The surface this antibody Fv covered on BtrW, a serine/threonine-protein kinase from Alphaproteobacteria, consisted of several helices and a long loop, with acidic side chains lying beside hydrophobic ones. All structures and outcomes here were computed, and none was tested experimentally.

Target sequence: MADSIRLDCIATESDVRDLLIDLRARLLAATLSVEDCGTIEIALAEALNNIVEHAFPSDAPGRIALRLHLSPARLRCELRDQGTALPGLAPPDSSLPELTGPPETLPEGGFGWSLIRTLTERLHYERHDGENRLTLEFNLRPS

Starting Fv: VH: QVQLVQSGAEVKKPGASVKVSCKAFGYTFTRHYIHWVRQAPGQGLEWVGWIDPFSGLANYAQKFQGRVTMTRDTSISTAYMELSRLRSDDTAVYYCARLDKKRSNFDIWGQGTMVTVSS VL: DIQMTQSPSSVSASVGDRVTIACRASESIENNLNWYQQRPGKAPQLLIYAASRLHSGVPSRFSGSGSGTDFTLTINSLQPEDFATYYCQQANPLPSTFGGGTKLEIK

Folding the sequences together gives this model.
């Protein structure tokens, strides 16, 4: 599997930040444009933050695995974790959620998921054998 | 109480730089984006860009690309906007605002920082 | 980038009047439209989000409607404190953009 990049971390804010620093370095070394790097980083930062915030108990964070598959026109990113499944086994819809009721009852990550959808060419989630798998695909600008 | 408190007014000469701070109180700083919006005297609101305090990643309006840098310090819950090569038409009040990620709106605004660029 | 056009740029009205302000997006933004009120010398304050939802503490005389590209803010029974400038904002996608503003003045 040529040009596969693998990163992993514990699901904490600090470890995710370190992973994102490493991610940026790897994308630049793979000669992606600064604009593409920015798009990919923002989308992955939000996806990783959702895992940190919601997938594990705060006193028992699990592992996150990120795998990147680079081709001339596309980058495919896979995030895997064994945390709590997304409600409804799908990312929330792109439209704003129904906002009835007290603020403390509102779902987390509504804008975050909308941002991810806007920044990706394709977004796919699946849950299998206790594992969350989130696939993010990006179209790359010609260099 | 949830609030954003900005640094004080600045007077600068053309060609200089200015760095405005925005300190967050009463909420988890890394869980919400900080946007910067400016308003020239007698004019409307103009979006400058944003920063994700969690990752430190920022994005800027094309008009400001190359002249603006947005940073943050999570240890003191503070976001910064630095604008370089100032011109007289950069004279404005600069606001920081929190994006409510659940409702996609700017629910908390700083009090504004007046930046005057005069020769 | 999505352009937001507000009309009118200013309106004169009396206390007790009903005022309607329009906002148009250059392409569909679904219900991702917010309204802000700005009093002179103050930061903007959120009035309405998701096109029609009142922000906490906003009087019921304010209402918003519309979806897609055409939106309105309505103030029923105008009060002295409502004389301010009103901005619409498309919230998503980024970059976020604002309408040019509507100044509401006392007649």
């Amino acid at each position: 599997m040529a040009d596969s990049i693998r990163l992993d971390c514990i699901a904490t804010e600090s470890d995710v930040r370190d992973l994102l620093i490493d991610l940026r370095a790897r994308l630049l070394a793979a000669t992606l444009s600064v604009e593409d790097c920015g798009t990919i980083e923002i989308a992955l930062a939000e996806a990783l933050n959702n895992i940190v915030e919601h997938a594990f108990p705060s006193d028992a964070p699990g592992r996150i695995a990120l795998r990147l598959h680079l081709s001339p026109a596309r980058l495919r990113c896979e995030l895997r974790d064994q945390g709590t499944a997304l409600p409804g086994l799908a990312p929330p819809d792109s439209s704003l959620p129904e906002l009835t009721g007290p603020p403390e009852t509102l779902p987390e990550g509504g804008f975050g998921w909308s941002l991810i959808r806007t920044l990706t060419e394709r977004l796919h989630y699946e849950r299998h054998d206790g594992e969350n798998r989130l696939t993010l695909e990006f179209n790359l600008r010609p260099s | 109480q949830v609030q954003l408190v900005q640094s004080g007014a600045e007077v600068k000469k053309p060609g200089a730089s200015v760095k405005v701070s925005c300190k967050a109180f009463g909420y988890t700083f890394t869980r919400h984006y900080i946007h910067w919006v400016r308003q020239a005297p007698g004019q409307g609101l103009e979006w400058v860009g944003w920063i994700d305090p969690f990752s430190g990643l920022a994005n800027y309006a094309q008009k400001f690309q190359g002249r603006v840098t947005m940073t943050r310090d999570t240890s003191i819950s503070t976001a910064y906007m630095e604008l370089s090569r100032l011109r007289s038409d950069d004279t404005a009040v600069y606001y920081c605002a929190r994006l409510d990620k659940k409702r996609s709106n700017f629910d908390i605004w700083g009090q504004g920082t007046m930046v005057t660029v005069s020769s | 980038d999505i352009q937001m056009t507000q009309s009118p740029s200013s309106v004169s009205a009396s206390v007790g009047d009903r005022v309607t302000i329009a906002c148009r997006a250059s392409e569909s933004i679904e219900n991702n439209l917010n309204w802000y009120q700005q009093r002179p010398g103050k930061a903007p304050q959120l009035l309405i989000y998701a096109a029609s939802r009142l922000h906490s503490g906003v009087p019921s005389r304010f209402s918003g409607s519309g979806s897609g590209t055409d939106f309105t803010l309505t103030i029923n029974s105008l009060q002295p404190e409502d004389f301010a400038t009103y901005y619409c904002q498309q919230a998503n996608p980024l970059p976020s953009t604002f309408g040019g503003g509507t100044k509401l003045e006392i007649k």

Numbering is sequential along each chain, and binder residues are marked heavy or light. The site included target E13 to L20, E41 to E53 and S94 to L119.

## Variant 1: heavy 53 and 105

The heavy mutations were P to S at position 53 and N to S at position 105, where neither original residue had a steady target contact. The prediction was that, should both be made, recognition would deteriorate from that of the starting Fv, the current lead. No reliable pose emerged, and lost contacts did not explain the drop.

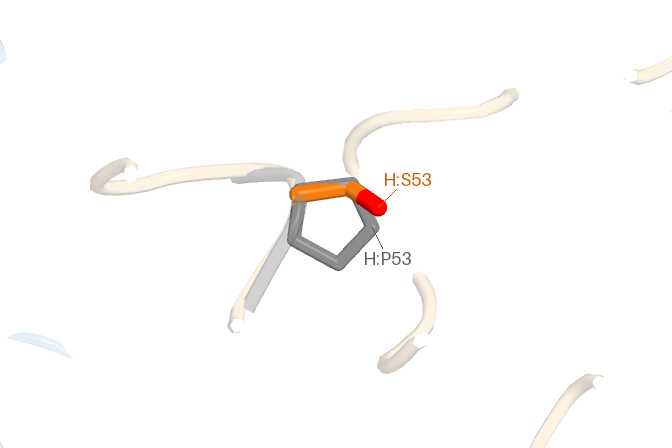
P to S at heavy position 53, with the old side chain gray, the new one orange, and no target residue (otherwise blue) near enough to draw. Only one of the repeated predictions is pictured each time, with dashes for its possible hydrogen bonds; the text counts only contacts that most of the models share.

## Variant 2: heavy 104, light 92

S to T at heavy position 104 came with N to D at light position 92. The serine had grazed target F111, while the asparagine had packed against it and hydrogen-bonded to target S114. Carrying both, the binder was predicted to bind far worse than the current lead. Its placement was uncertain, but burying a charge beside a phenyl ring may have been costly.

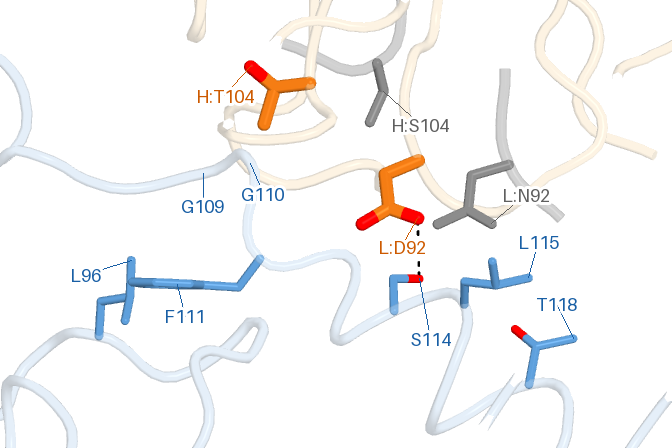
N to D at light position 92 and S to T at heavy position 104, with target F111, S114 and L115.

## Variant 3: heavy 32 and 104

H to Y at heavy position 32, which had no steady target contact, joined S to T at heavy position 104, beside target F111. After these mutations, computed affinity was far lower than the current lead's. Without a dependable pose, the cause remained unclear.

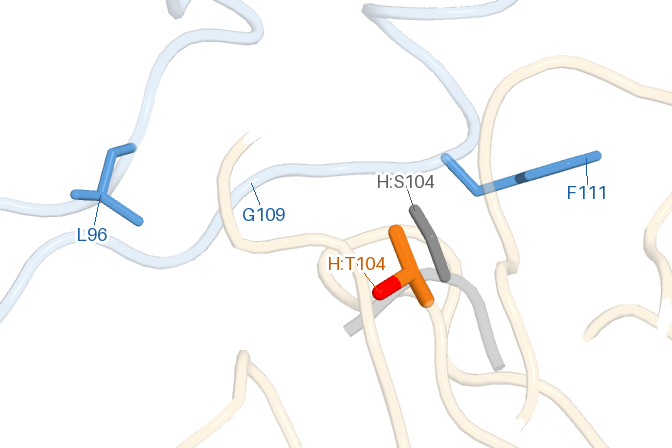
S to T at heavy position 104, with target L96, G109 and F111.

## Variant 4: heavy 32, light 92

H to Y at heavy position 32 was paired with N to D at light position 92. Only the asparagine had steadily engaged the target, at F111 and S114. The computed verdict was much weaker binding than the current lead's, with no trustworthy pose. Since every pairing in variants 2 to 4 fared badly, no single mutation explained all three.

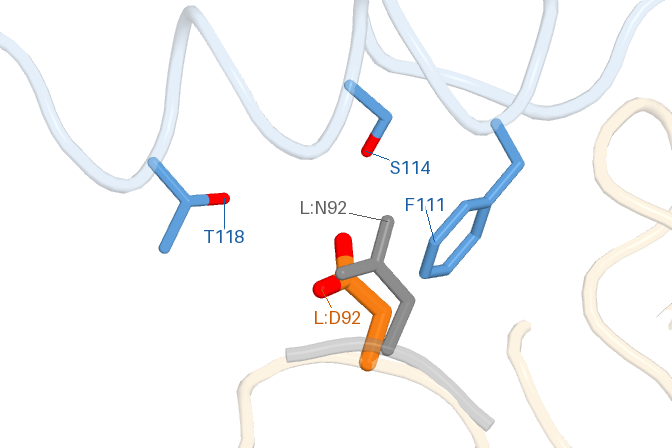
N to D at light position 92, overlaid on the earlier pose with target F111, S114 and T118.

## Variant 5: heavy 102 and 104

The heavy chain took K to E at position 102, whose lysine had salt-bridged target E108, and S to T at position 104, next to target F111. Recognition was expected to fall far below the current lead's should both be made. The complex could not be modelled confidently, though the charge reversal could plausibly have turned attraction into repulsion.

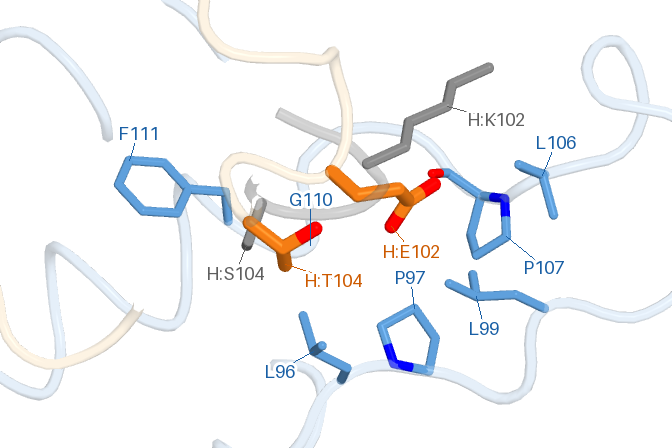
K to E at heavy position 102 and S to T at heavy position 104, overlaid on the earlier pose with target L106, P107 and F111.

## Variant 6: heavy 31 and 103

Two heavy arginines changed: R to Y at position 31 and R to V at position 103. The first had salt-bridged target E13, hydrogen-bonded to target N49 and rested against target E53; the second had lain on target L106. With this pair, modelled binding was far worse than the current lead's. No pose was convincing, and removing two positive charges may have reduced attraction to this acidic surface.

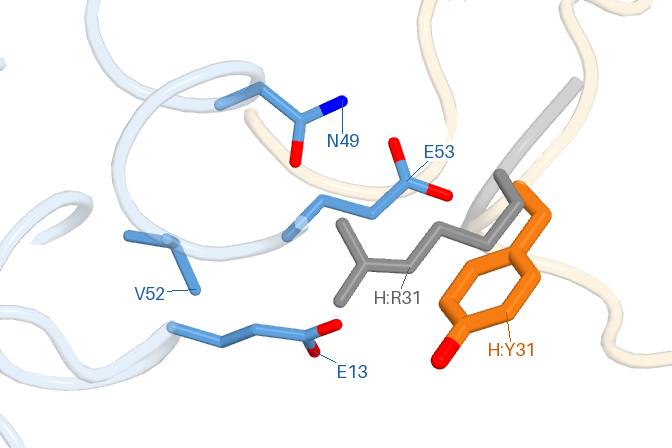
R to Y at heavy position 31, overlaid on the earlier pose with target E13, N49 and E53.

## Variant 7: heavy 54 and 99

The heavy mutations were F to H at position 54, which had packed against target E13, V16 and N49, and L to H at position 99, which had met target F111. Predicted affinity afterwards lay far below the current lead's. New contacts could not be assigned, but polar histidine probably substituted poorly at one or both hydrophobic positions.

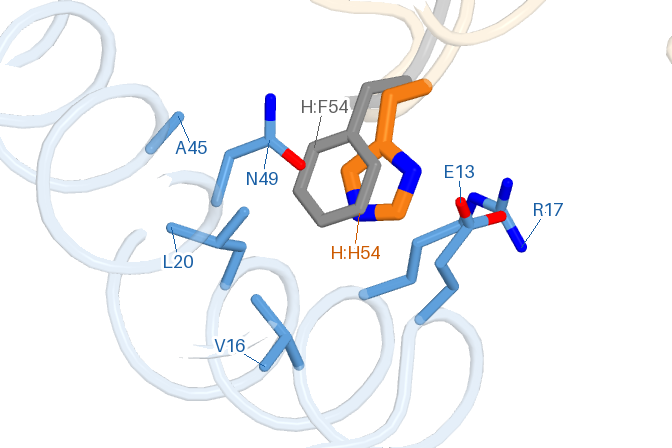
F to H at heavy position 54, overlaid on the earlier pose with target E13, V16 and N49.

## Variant 8: heavy 31 and 103

R to H at heavy position 31 and R to G at heavy position 103 replaced the arginines facing target E13 and L106, respectively. The prediction was greatly weakened binding relative to the current lead. The pose was unresolved. Mostly neutral histidine would be unlikely to keep the salt bridge, and glycine has no side chain to pack.

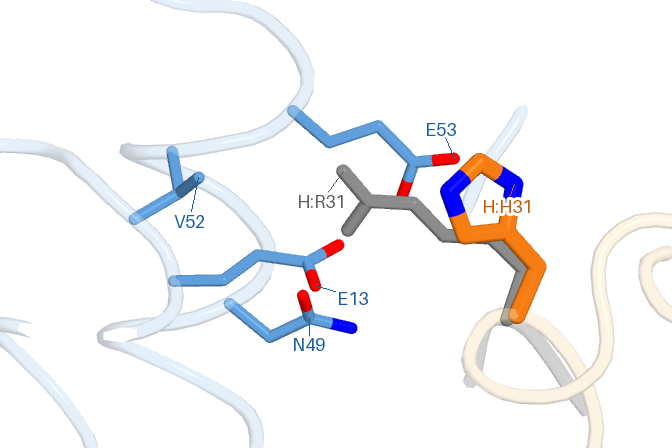
R to H at heavy position 31, overlaid on the earlier pose with target E13, N49 and E53.

## Variant 9: heavy 31, light 49

R to N at heavy position 31, the partner of target E13, accompanied Y to H at light position 49, a framework site without steady target contact. Should both be made, recognition was predicted to deteriorate sharply from the current lead's. No clear pose formed. All three replacements of heavy R31 had sacrificed charge and reach, suggesting a shared cause, although none was tested alone.

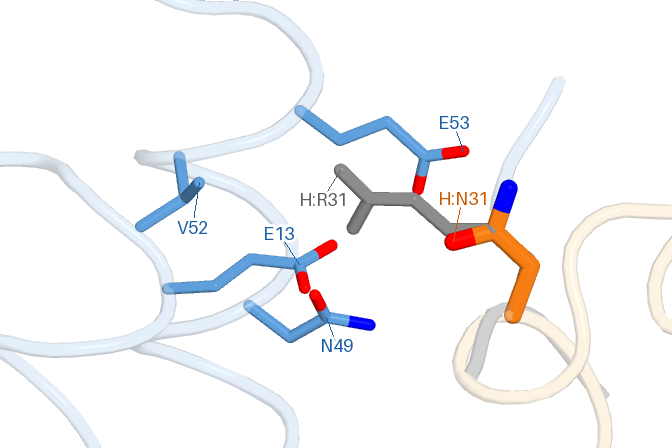
R to N at heavy position 31, overlaid on the earlier pose with target E13, N49 and E53.

## Variant 10: heavy 54 and 59

F to K at heavy position 54 removed the ring lying against target E13, V16 and N49, and N to Y at heavy position 59 enlarged a residue that had brushed target I42. Carrying these, the Fv was expected to bind worse than the current lead. Its contacts were uncertain; lysine, like histidine, probably could not reproduce the phenyl ring's packing.

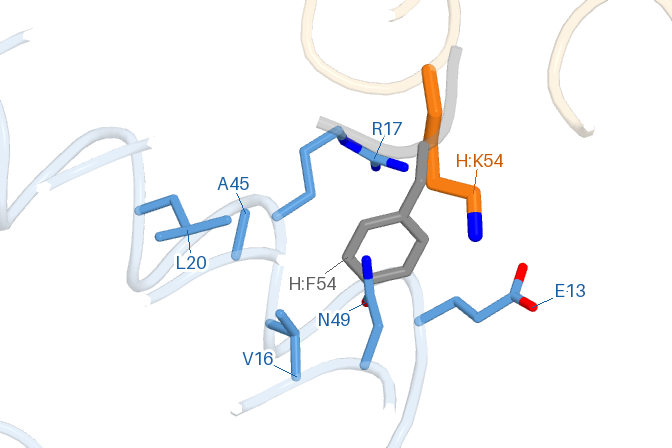
F to K at heavy position 54, with target E13, V16, R17 and N49.

## Variant 11: heavy 52, light 53

D to N at heavy position 52 came with R to N at light position 53. The aspartate had sat near target E46, and the arginine had grazed target E98. After the change, predicted affinity was far higher, and this variant became the current lead, carrying both mutations forward.

Heavy N52 lightly touched target E46, and light N53 brushed target L99. Heavy H35 and W50 gained packing against target F111, as did heavy K101 against target E46. Relief of repulsion between two carboxylates was the likeliest reason, though neither mutation was isolated. Heavy R31 and K102 lost their salt bridges, so those appeared dispensable in this background.

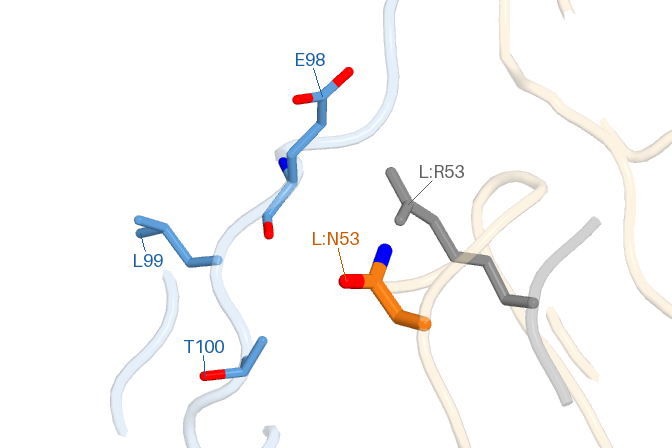
R to N at light position 53, with target E98, L99 and T100.

## Variant 12: heavy 55 and 57

The heavy mutations were S to R at position 55, which had skimmed target L20 and A45, and L to W at position 57, which had packed against target E41 and I42. The computed call was far weaker binding than the current lead's. No credible pose was found, perhaps because the larger side chains crowded the target helices.

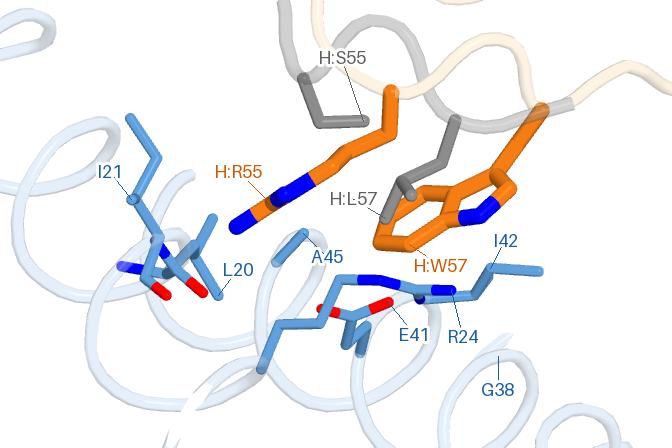
S to R at heavy position 55 and L to W at heavy position 57, with target L20, E41, I42 and A45.

## Variant 13: heavy 104, light 95

S to T at heavy position 104 was combined with P to K at light position 95. In the current lead, the serine had hydrogen-bonded to the backbone of target F111, while the proline had no steady target contact. Recognition was predicted to improve should both be made, and both were kept in what became the current lead.

Heavy T104 packed against target F111, plausibly through its added methyl group. Light K95 made no lasting contact, but light P93 gained packing against target F111, L115 and S114, suggesting that the loop had shifted. Light L94 left target F111, and heavy K101 lost some packing. The same threonine had appeared in three poor variants, so its partner mutations or the background probably mattered.

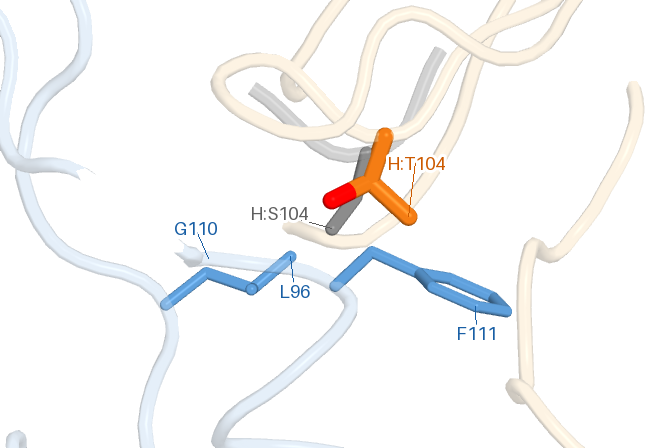
S to T at heavy position 104, with target L96, G110 and F111.

## Variant 14: heavy 33 and 104

The heavy chain received Y to R at position 33 and T to W at position 104. Both old residues had packed against target F111, and the tyrosine had also touched target L115 and hydrogen-bonded to target E46. With both mutations, the binder was modelled to bind far worse than the current lead. It could not be placed reliably; lost aromatic packing or excess bulk may have been responsible.

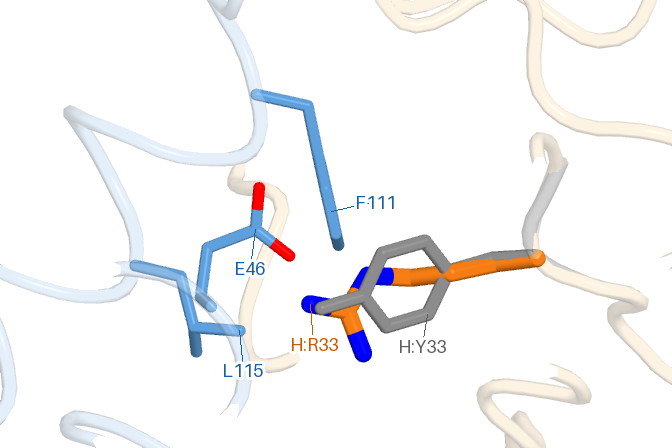
Y to R at heavy position 33, overlaid on the earlier pose with target E46, F111 and L115.

## Variant 15: heavy 58 and 99

A to Q at heavy position 58, which had grazed target I42, joined L to W at heavy position 99, which had rested on target F111. Afterwards, computed affinity was far lower than the current lead's. Both contacts survived, but heavy K101 lost its backbone hydrogen bond to target F111, heavy W50 its packing against target L115, and light E30 its packing against target S95. The bulky indole may have wedged the surfaces apart.

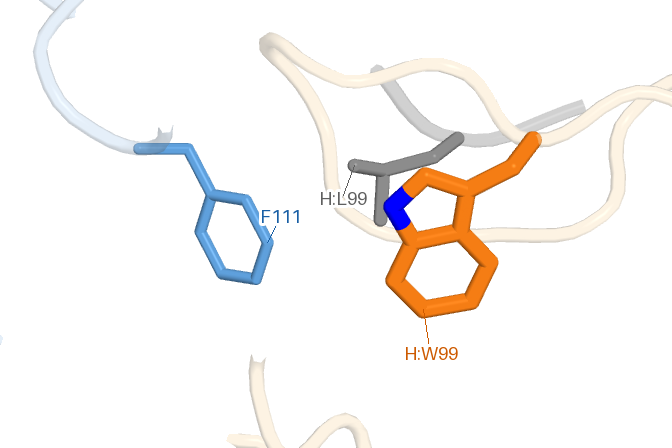
L to W at heavy position 99, with target F111.

## Variant 16: heavy 33, light 93

Y to S at heavy position 33 and P to L at light position 93 replaced two residues that had covered target F111 and L115. The predicted result was much weaker binding than the current lead's, without a settled pose. Serine, like arginine, probably could not both pack there and hydrogen-bond to target E46, and losing proline may have loosened the light loop.

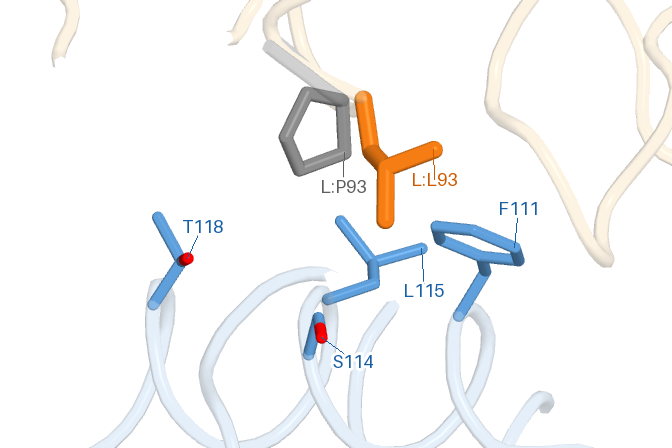
P to L at light position 93, with target F111, S114, L115 and T118.

## The resulting design

Variant 13 was best overall, with a confidently modelled interface and far better predicted binding than the starting Fv. It carried heavy N52 and T104 and light N53 and K95.

Final Fv: VH: QVQLVQSGAEVKKPGASVKVSCKAFGYTFTRHYIHWVRQAPGQGLEWVGWINPFSGLANYAQKFQGRVTMTRDTSISTAYMELSRLRSDDTAVYYCARLDKKRTNFDIWGQGTMVTVSS VL: DIQMTQSPSSVSASVGDRVTIACRASESIENNLNWYQQRPGKAPQLLIYAASNLHSGVPSRFSGSGSGTDFTLTINSLQPEDFATYYCQQANPLKSTFGGGTKLEIK

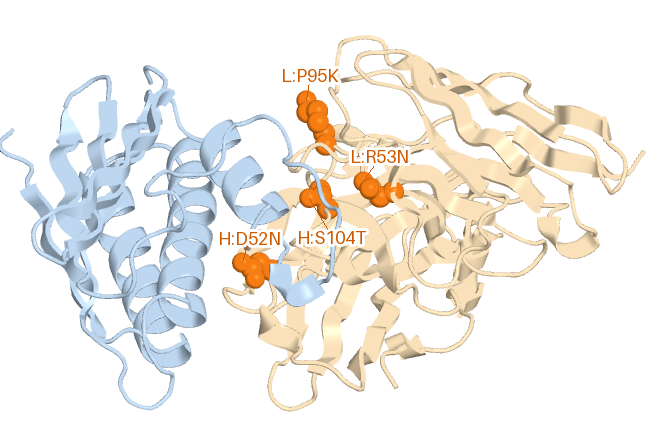
The final complex, with the target pale blue, the binder pale orange and side chains differing from the start as orange spheres.

The predictions favored a snug, largely hydrophobic enclosure of target F111 and L115: aromatics at heavy 33 and 50, leucine at heavy 99, threonine at heavy 104, and proline and leucine at light 93 and 94. Target E46 was best met by a hydrogen bond from heavy Y33, a salt bridge from heavy K101 and a neutral amide at heavy 52. Nonpolar heavy F54 and L57 covered the neighboring helices, while heavy R31 and R103 lay against target E53 and L106.

The predictions disfavored an acid at heavy 52, heavy 102 or light 92, polar replacements for heavy F54, loss of heavy R31 or Y33, and tryptophan at heavy 57, 99 or 104. Because mutations always came in pairs, each single-position preference remained an inference.